Biochemist: The target is a GrpB-like predicted nucleotidyltransferase (UPF0157 family) from Alphaproteobacteria.

Target sequence: MPVRIVPHDPRWTEAFASEACALRRALGPTASGIHHIGSTAIPGIRAKPIIDILIETPALDELASRTSGMRALGYEAMGAFGIPGRLYYRKETPDGVRTHHVHAFAQGSEHARRHLAFRDYLIAHPEIARTYSDLKVALTQGGTTNADAYIDGKDPFIQRTEREALAWWLASRR

Starting minibinder: MTIAEARARMAQIDVDDDNWRVYLGLRAAIEEIRRRGESDDISDLSDDELRDLGLDPEEFGASR

Modelled complex:
Amino acid sequence: MPVRIVPHDPRWTEAFASEACALRRALGPTASGIHHIGSTAIPGIRAKPIIDILIETPALDELASRTSGMRALGYEAMGAFGIPGRLYYRKETPDGVRTHHVHAFAQGSEHARRHLAFRDYLIAHPEIARTYSDLKVALTQGGTTNADAYIDGKDPFIQRTEREALAWWLASRR
Amino acid sequence: MTIAEARARMAQIDVDDDNWRVYLGLRAAIEEIRRRGESDDISDLSDDELRDLGLDPEEFGASR
């Protein structure tokens, strides 16, 4: 399936809010923070229409014990799916269309901070967010579907911007 | 995990989300194993080497 990057949809905020409410109910205090992250959380940029959700938890092992509640909401538990310290879940419609991703990390961890910093930085710097959006469009223009090319085109921007975002984010919290 | 299994995993990764990090890590792991020329299994990388590539050693490391 080709990657579909669509214009920002303001209804994504409501989609997140609805899902966050359900997640809070299913997970209780083990979800100490539930955040809208990823490109759908950043106004004015193009994104795949998939809601990415960060959950911060005081105890990953306790959150993992609540997988049955996640499954009742329609999530598939994927374990770490390659990233150390992550619990990853994904959710689809009955027709197999991906709608939500959940990334759970220990509260205050480096992975939690990098997600929040990246989101906040792009929200605060619309010109950088536009550069990111234009880059994604350029990398998909002309039907390029090679994953290596797409990743290699994005990687320098992401590495630089995450570093800048984290530094900015930490400085703003002094 | 063999190189062939790692490539199959890479083919299933959506590179337009945070999982692109796993794609990059696996690609680099394959390159290193091929450079060594001694095996076709990425679990031959040490836990520290896997972590340096952003990969979970519990998932990709040697069984104990």

All the structures and binding outcomes we discuss are computed, and none is measured.

What happens in the first trial, with Val15Pro in the binder?

Structural biologist: The prediction stays about level. Val15 sits in a loop against the target's Ala147, Tyr150 and Ile151. Proline keeps those nonpolar contacts and adds target Val3, while the binder's Asp16 stops touching target Lys48. The starting sequence remains the working design.

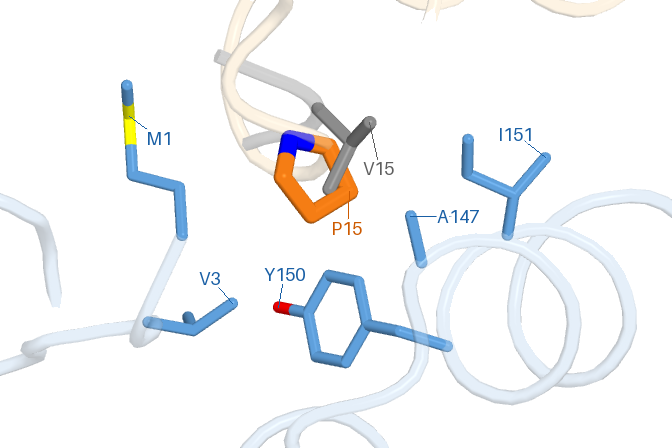
Val15Pro, with the old side chain in gray, the new one in orange, and target residues including Val3, Ala147, Tyr150 and Ile151 in blue. Only one of the repeated predictions is pictured each time, with dashes for its possible hydrogen bonds; some don't hold up in repeat predictions, and the text doesn't count them.

Biochemist: What about Trp20Thr together with Phe60His?

Structural biologist: The modelled interface deteriorates. Trp20, in the binder's second helix, covers target Ile151, Asp155 and Ile158, whereas the small threonine reaches only Ile151. At loop position 60, either ring rests on target Gly82. Lost coverage at 20 is a plausible cause, but the two changes aren't separated.

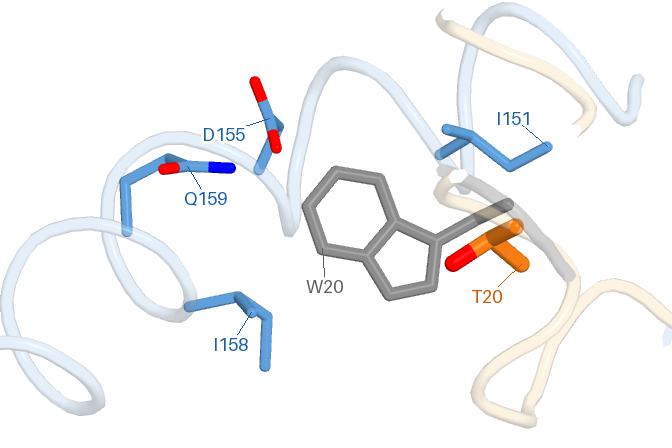
Trp20Thr beside target Ile151, Asp155 and Ile158.

Biochemist: How does Arg9Tyr fare?

Structural biologist: It comes out behind in the prediction. Arg9, in the first helix, lies against target Phe81 and hydrogen-bonds to its backbone. Tyrosine still touches Phe81 but bonds to the backbone of target Gly82, and binder Ile13 also meets Phe81. That exchange doesn't explain the setback, though binder Asp17 and Asp18 now approach like charges on target Asp52 and Glu162.

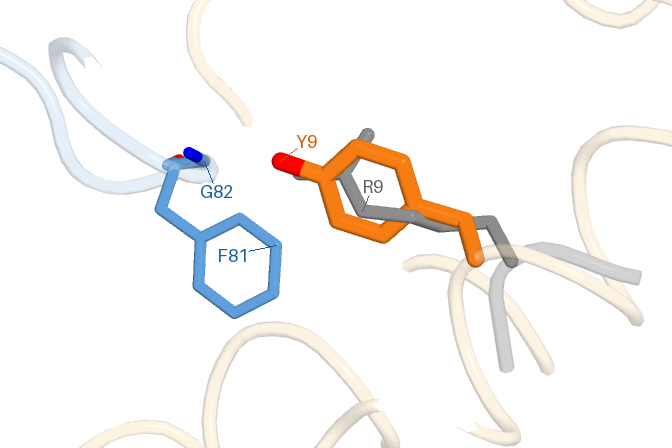
Arg9Tyr with target Phe81 and Gly82.

Biochemist: And Phe60Tyr?

Structural biologist: This change falls behind the working design in the prediction. Both rings contact target Gly82, so the contacts leave the cost of the added hydroxyl unexplained.

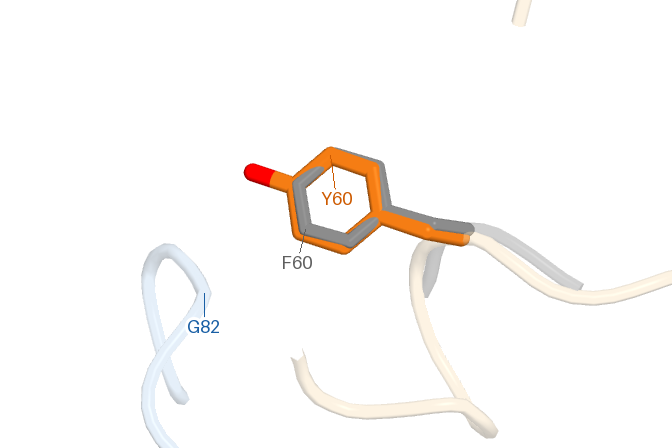
Phe60Tyr next to target Gly82.

Biochemist: What does Leu55Val do?

Structural biologist: It makes the modelled interface deteriorate. The loop residue Leu55 only grazes target Gly82 and Pro84, and valine has no lasting contact. Among other shifts, neighboring Asp56 loses its backbone hydrogen bond to target Gly82, so leucine may help position this binder loop.

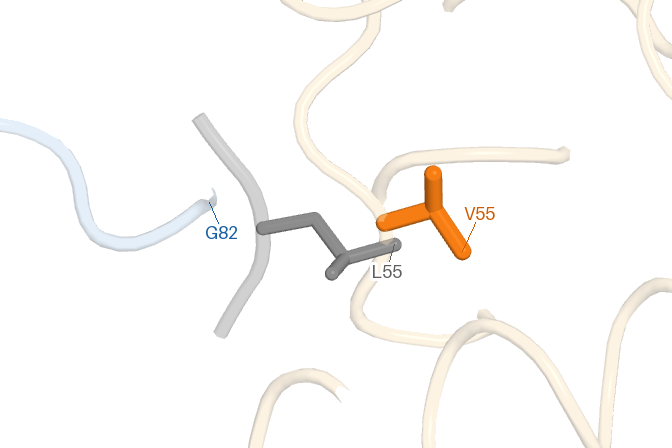
Leu55Val near target Gly82.

Biochemist: What comes of Arg21Thr?

Structural biologist: The design comes out far behind in the prediction. Arg21, on the second helix, forms a salt bridge with target Glu162 and lies along target Arg114 despite their shared charge. Threonine merely brushes target Ile83, probably lacking both the reach and the charge this site favors.

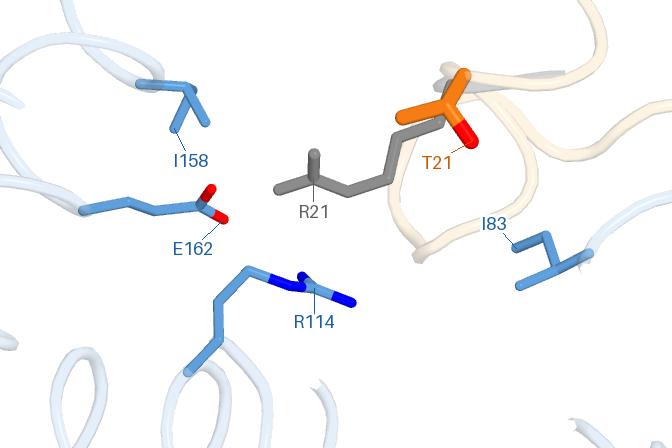
Arg21Thr among target Ile83, Arg114 and Glu162.

Biochemist: How about Tyr23Trp with Arg27Ser?

Structural biologist: The modelled interface deteriorates sharply. From the second helix, Tyr23 contacts target Ala147, Asp148 and Ile151 and hydrogen-bonds to Asp148, while Arg27 forms salt bridges with target Asp148 and Asp152. The variant cannot be placed reliably, so its contacts are unknown. Removing a hydroxyl and a positive charge beside that acidic patch could be responsible, but neither change can be singled out.

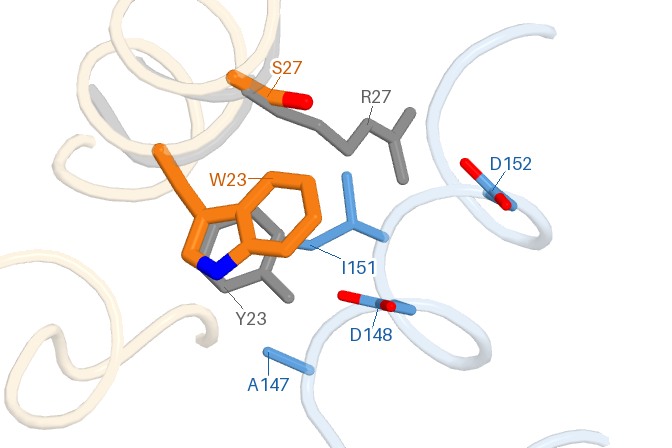
Tyr23Trp and Arg27Ser with target Ala147, Asp148, Ile151 and Asp152.

Biochemist: And Val15Phe combined with Arg21Asn?

Structural biologist: That pair lands far behind in the prediction. Phenylalanine touches the same target residues as valine, but adjacent Asp16 loses its hold on target Tyr150 and Lys48. Asn21 finds no steady partner, giving up the bridge to target Glu162. That resembles the threonine trial, although bulk at 15 may also contribute.

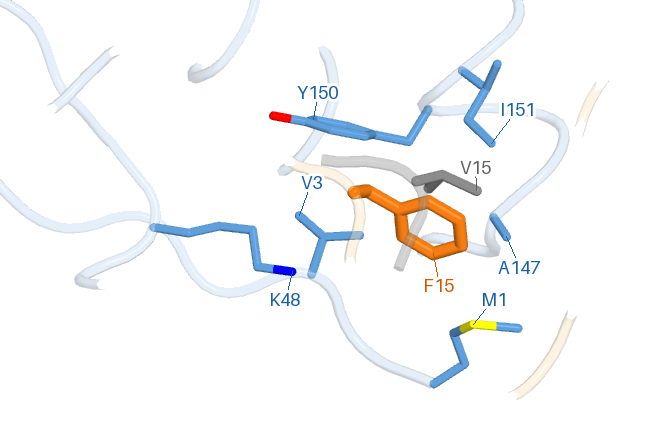
Val15Phe amid target Lys48, Ala147, Tyr150 and Ile151.

Biochemist: What happens with Trp20Tyr?

Structural biologist: The modelled interface improves, and Tyr20 enters the working design. Tyrosine gives up contact with target Ile158 but stays against Ile151 and Asp155, adding a hydrogen bond to Asp155. A ring tipped with a hydroxyl seems to suit this partly nonpolar, partly acidic stretch of target helix.

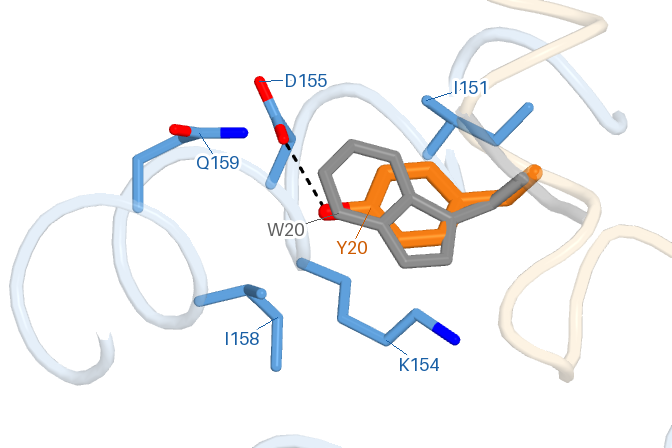
Trp20Tyr beside target Ile151, Asp155 and Ile158.

Biochemist: On that background, what do Val22Tyr and Asp56Phe do?

Structural biologist: Together they bring a large deterioration in the modelled interface. Val22, in the second helix, sits on target Gly82 and Ile83, while tyrosine shifts to Phe81 and Gly82. Phe56 touches target Ala80 and Pro84 but lacks Asp56's backbone hydrogen bond to Gly82, and binder Phe60 leaves Gly82 too. The larger side chains may fit this target loop poorly, though their separate effects are unknown.

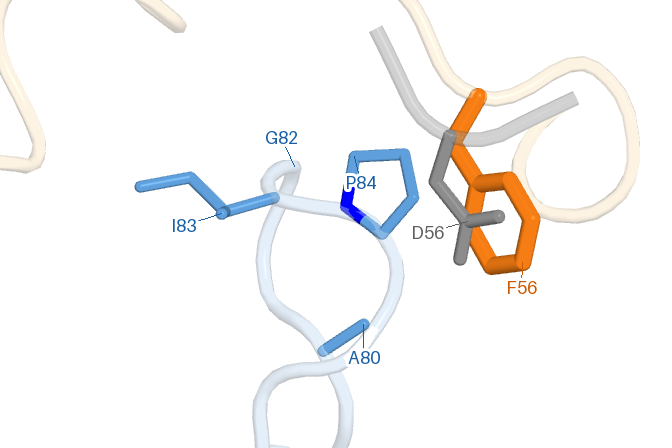
Asp56Phe with target Ala80, Gly82, Ile83 and Pro84.

Biochemist: Where does Pro57Leu end up?

Structural biologist: Behind in the prediction. Pro57 only skims target Pro84, and leucine makes no consistent contact. Binder Asp56 also stops nestling against target Gly82, and contacts gained elsewhere apparently don't compensate. An indirect effect on the binder loop is possible, but the cause is unclear.

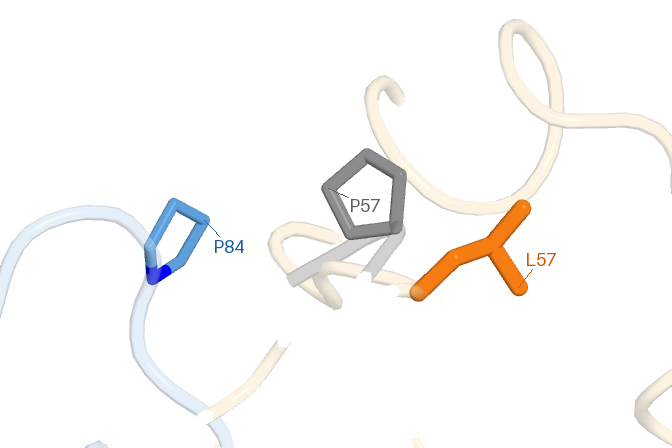
Pro57Leu near target Pro84.

Biochemist: What about Glu59Met?

Structural biologist: The modelled interface deteriorates. Glu59, in the same loop, hydrogen-bonds to the backbone of target Gly82. Methionine simply leans on that glycine, and binder Phe60 loses its contact there. Nonpolar contact appears to be a poor substitute for the polar one.

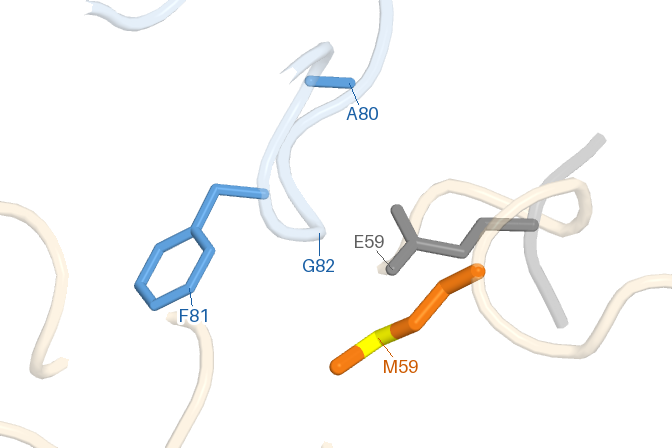
Glu59Met alongside target Ala80, Phe81 and Gly82.

Biochemist: How does Val15Pro fare with Tyr20 present?

Structural biologist: This time it comes out ahead in the prediction and joins the working design. Proline again adds target Val3 to Ala147, Tyr150 and Ile151, and it preserves the backbone hydrogen bond to target Lys154 that valine makes in this background. Binder Tyr20 also gains contact with Lys154. Since the same change is neutral alongside Trp20, its benefit seems to depend on Tyr20.

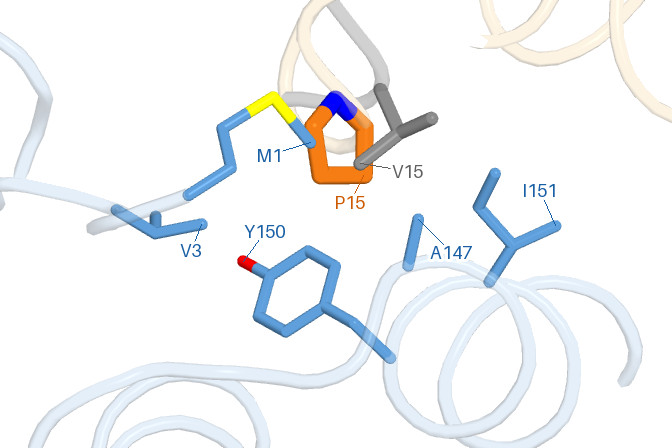
Val15Pro with target Val3, Ala147, Tyr150 and Ile151.

Biochemist: And Asp16Phe, next door?

Structural biologist: The prediction is essentially unchanged, so Asp16 stays. Aspartate touches target Val3, Lys48 and Tyr150, with a hydrogen bond to Tyr150 and a salt bridge to Lys154. Phenylalanine loses those polar bonds but keeps the packing and adds target Thr140, while binder Pro15 slips off Tyr150. The extra nonpolar surface may roughly offset the losses.

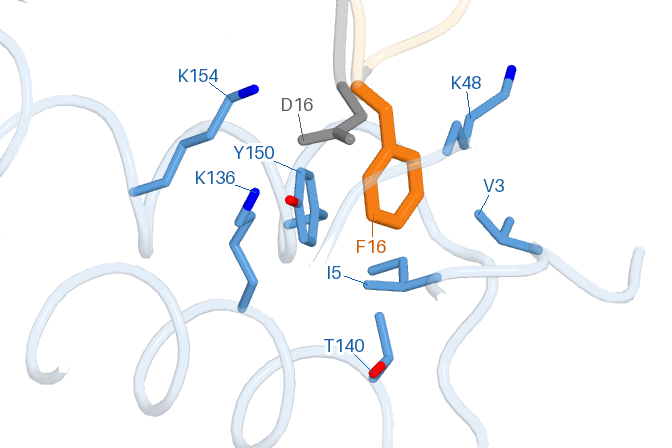
Asp16Phe among target Val3, Lys48, Thr140, Tyr150 and Lys154.

Biochemist: What does Pro15Gln do?

Structural biologist: It puts the design far behind in the prediction. Glutamine keeps all of proline's target partners, including the backbone bond to Lys154, so the contacts don't account for this. Perhaps a flexible polar side chain suits this largely nonpolar patch less than compact proline or valine.

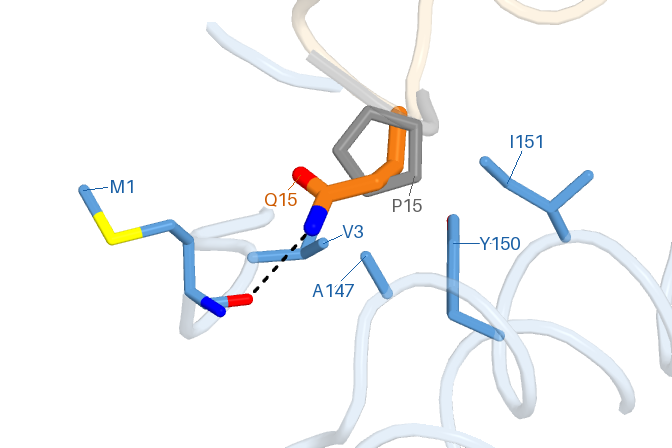
Pro15Gln beside target Val3, Ala147, Tyr150 and Ile151.

Biochemist: What about Arg9Tyr together with Pro57Val?

Structural biologist: The modelled interface improves, and both changes are kept. Here Arg9 only rests on target Phe81, and tyrosine retains that contact while adding a hydrogen bond to the Gly82 backbone. Neither proline nor valine at 57 steadily touches the target. Binder Ile13, Tyr20 and Asp56 gain contacts with target Phe81, Ile158 and Ala80, respectively. Arg9Tyr alone falls behind on the starting sequence, so the gain could reflect Val57, the new background or the combination.

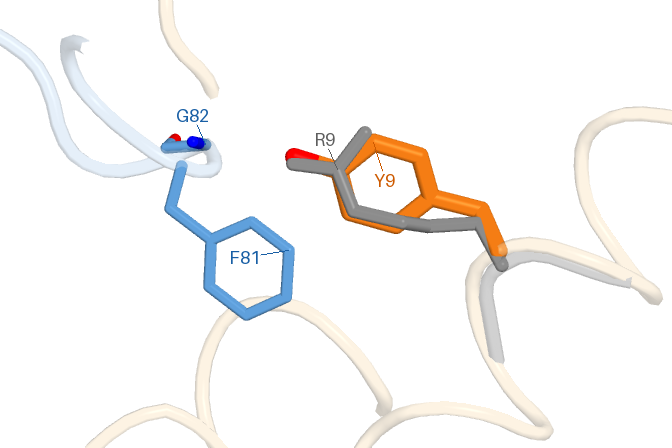
Arg9Tyr against target Phe81 and Gly82.

Biochemist: Which design is best overall?

Structural biologist: The one carrying Arg9Tyr, Val15Pro, Trp20Tyr and Pro57Val. It comes out far ahead of the start in the prediction, with a confidently modelled interface.

Final sequence: MTIAEARAYMAQIDPDDDNYRVYLGLRAAIEEIRRRGESDDISDLSDDELRDLGLDVEEFGASR

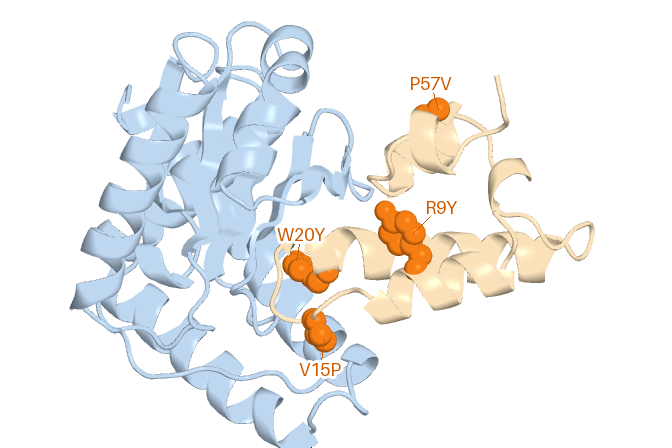
The whole final complex, with the target in pale blue, the binder in pale orange and the side chains that differ from the start as orange spheres.

Biochemist: So what does this target want from a binder?

Structural biologist: The predictions favor a second helix that combines aromatic packing with matched charges. That means tyrosine at binder position 20, bonding to target Asp155, and a long positive side chain at 21, reaching target Glu162. They also favor keeping Tyr23 and Arg27, assessed only as a pair, opposite target Asp148 and Asp152. In the preceding loop, position 15 does best compact and nonpolar, with proline preferred once Tyr20 is present, while 16 accepts aspartate or phenylalanine.

Around the target loop from Phe81 to Pro84, the favored binder keeps Val22, Leu55 and Phe60, along with the hydrogen bonds from Asp56 and Glu59 to the target's Gly82 backbone. Tyr9 and Val57 are supported only together. The predictions argue against short neutral residues at 21, glutamine at 15, methionine at 59, tyrosine at 60, and adding rings at both 22 and 56. Even positions that hardly meet the target need care, since valine at 55 and leucine at 57 each set the modelled interface back.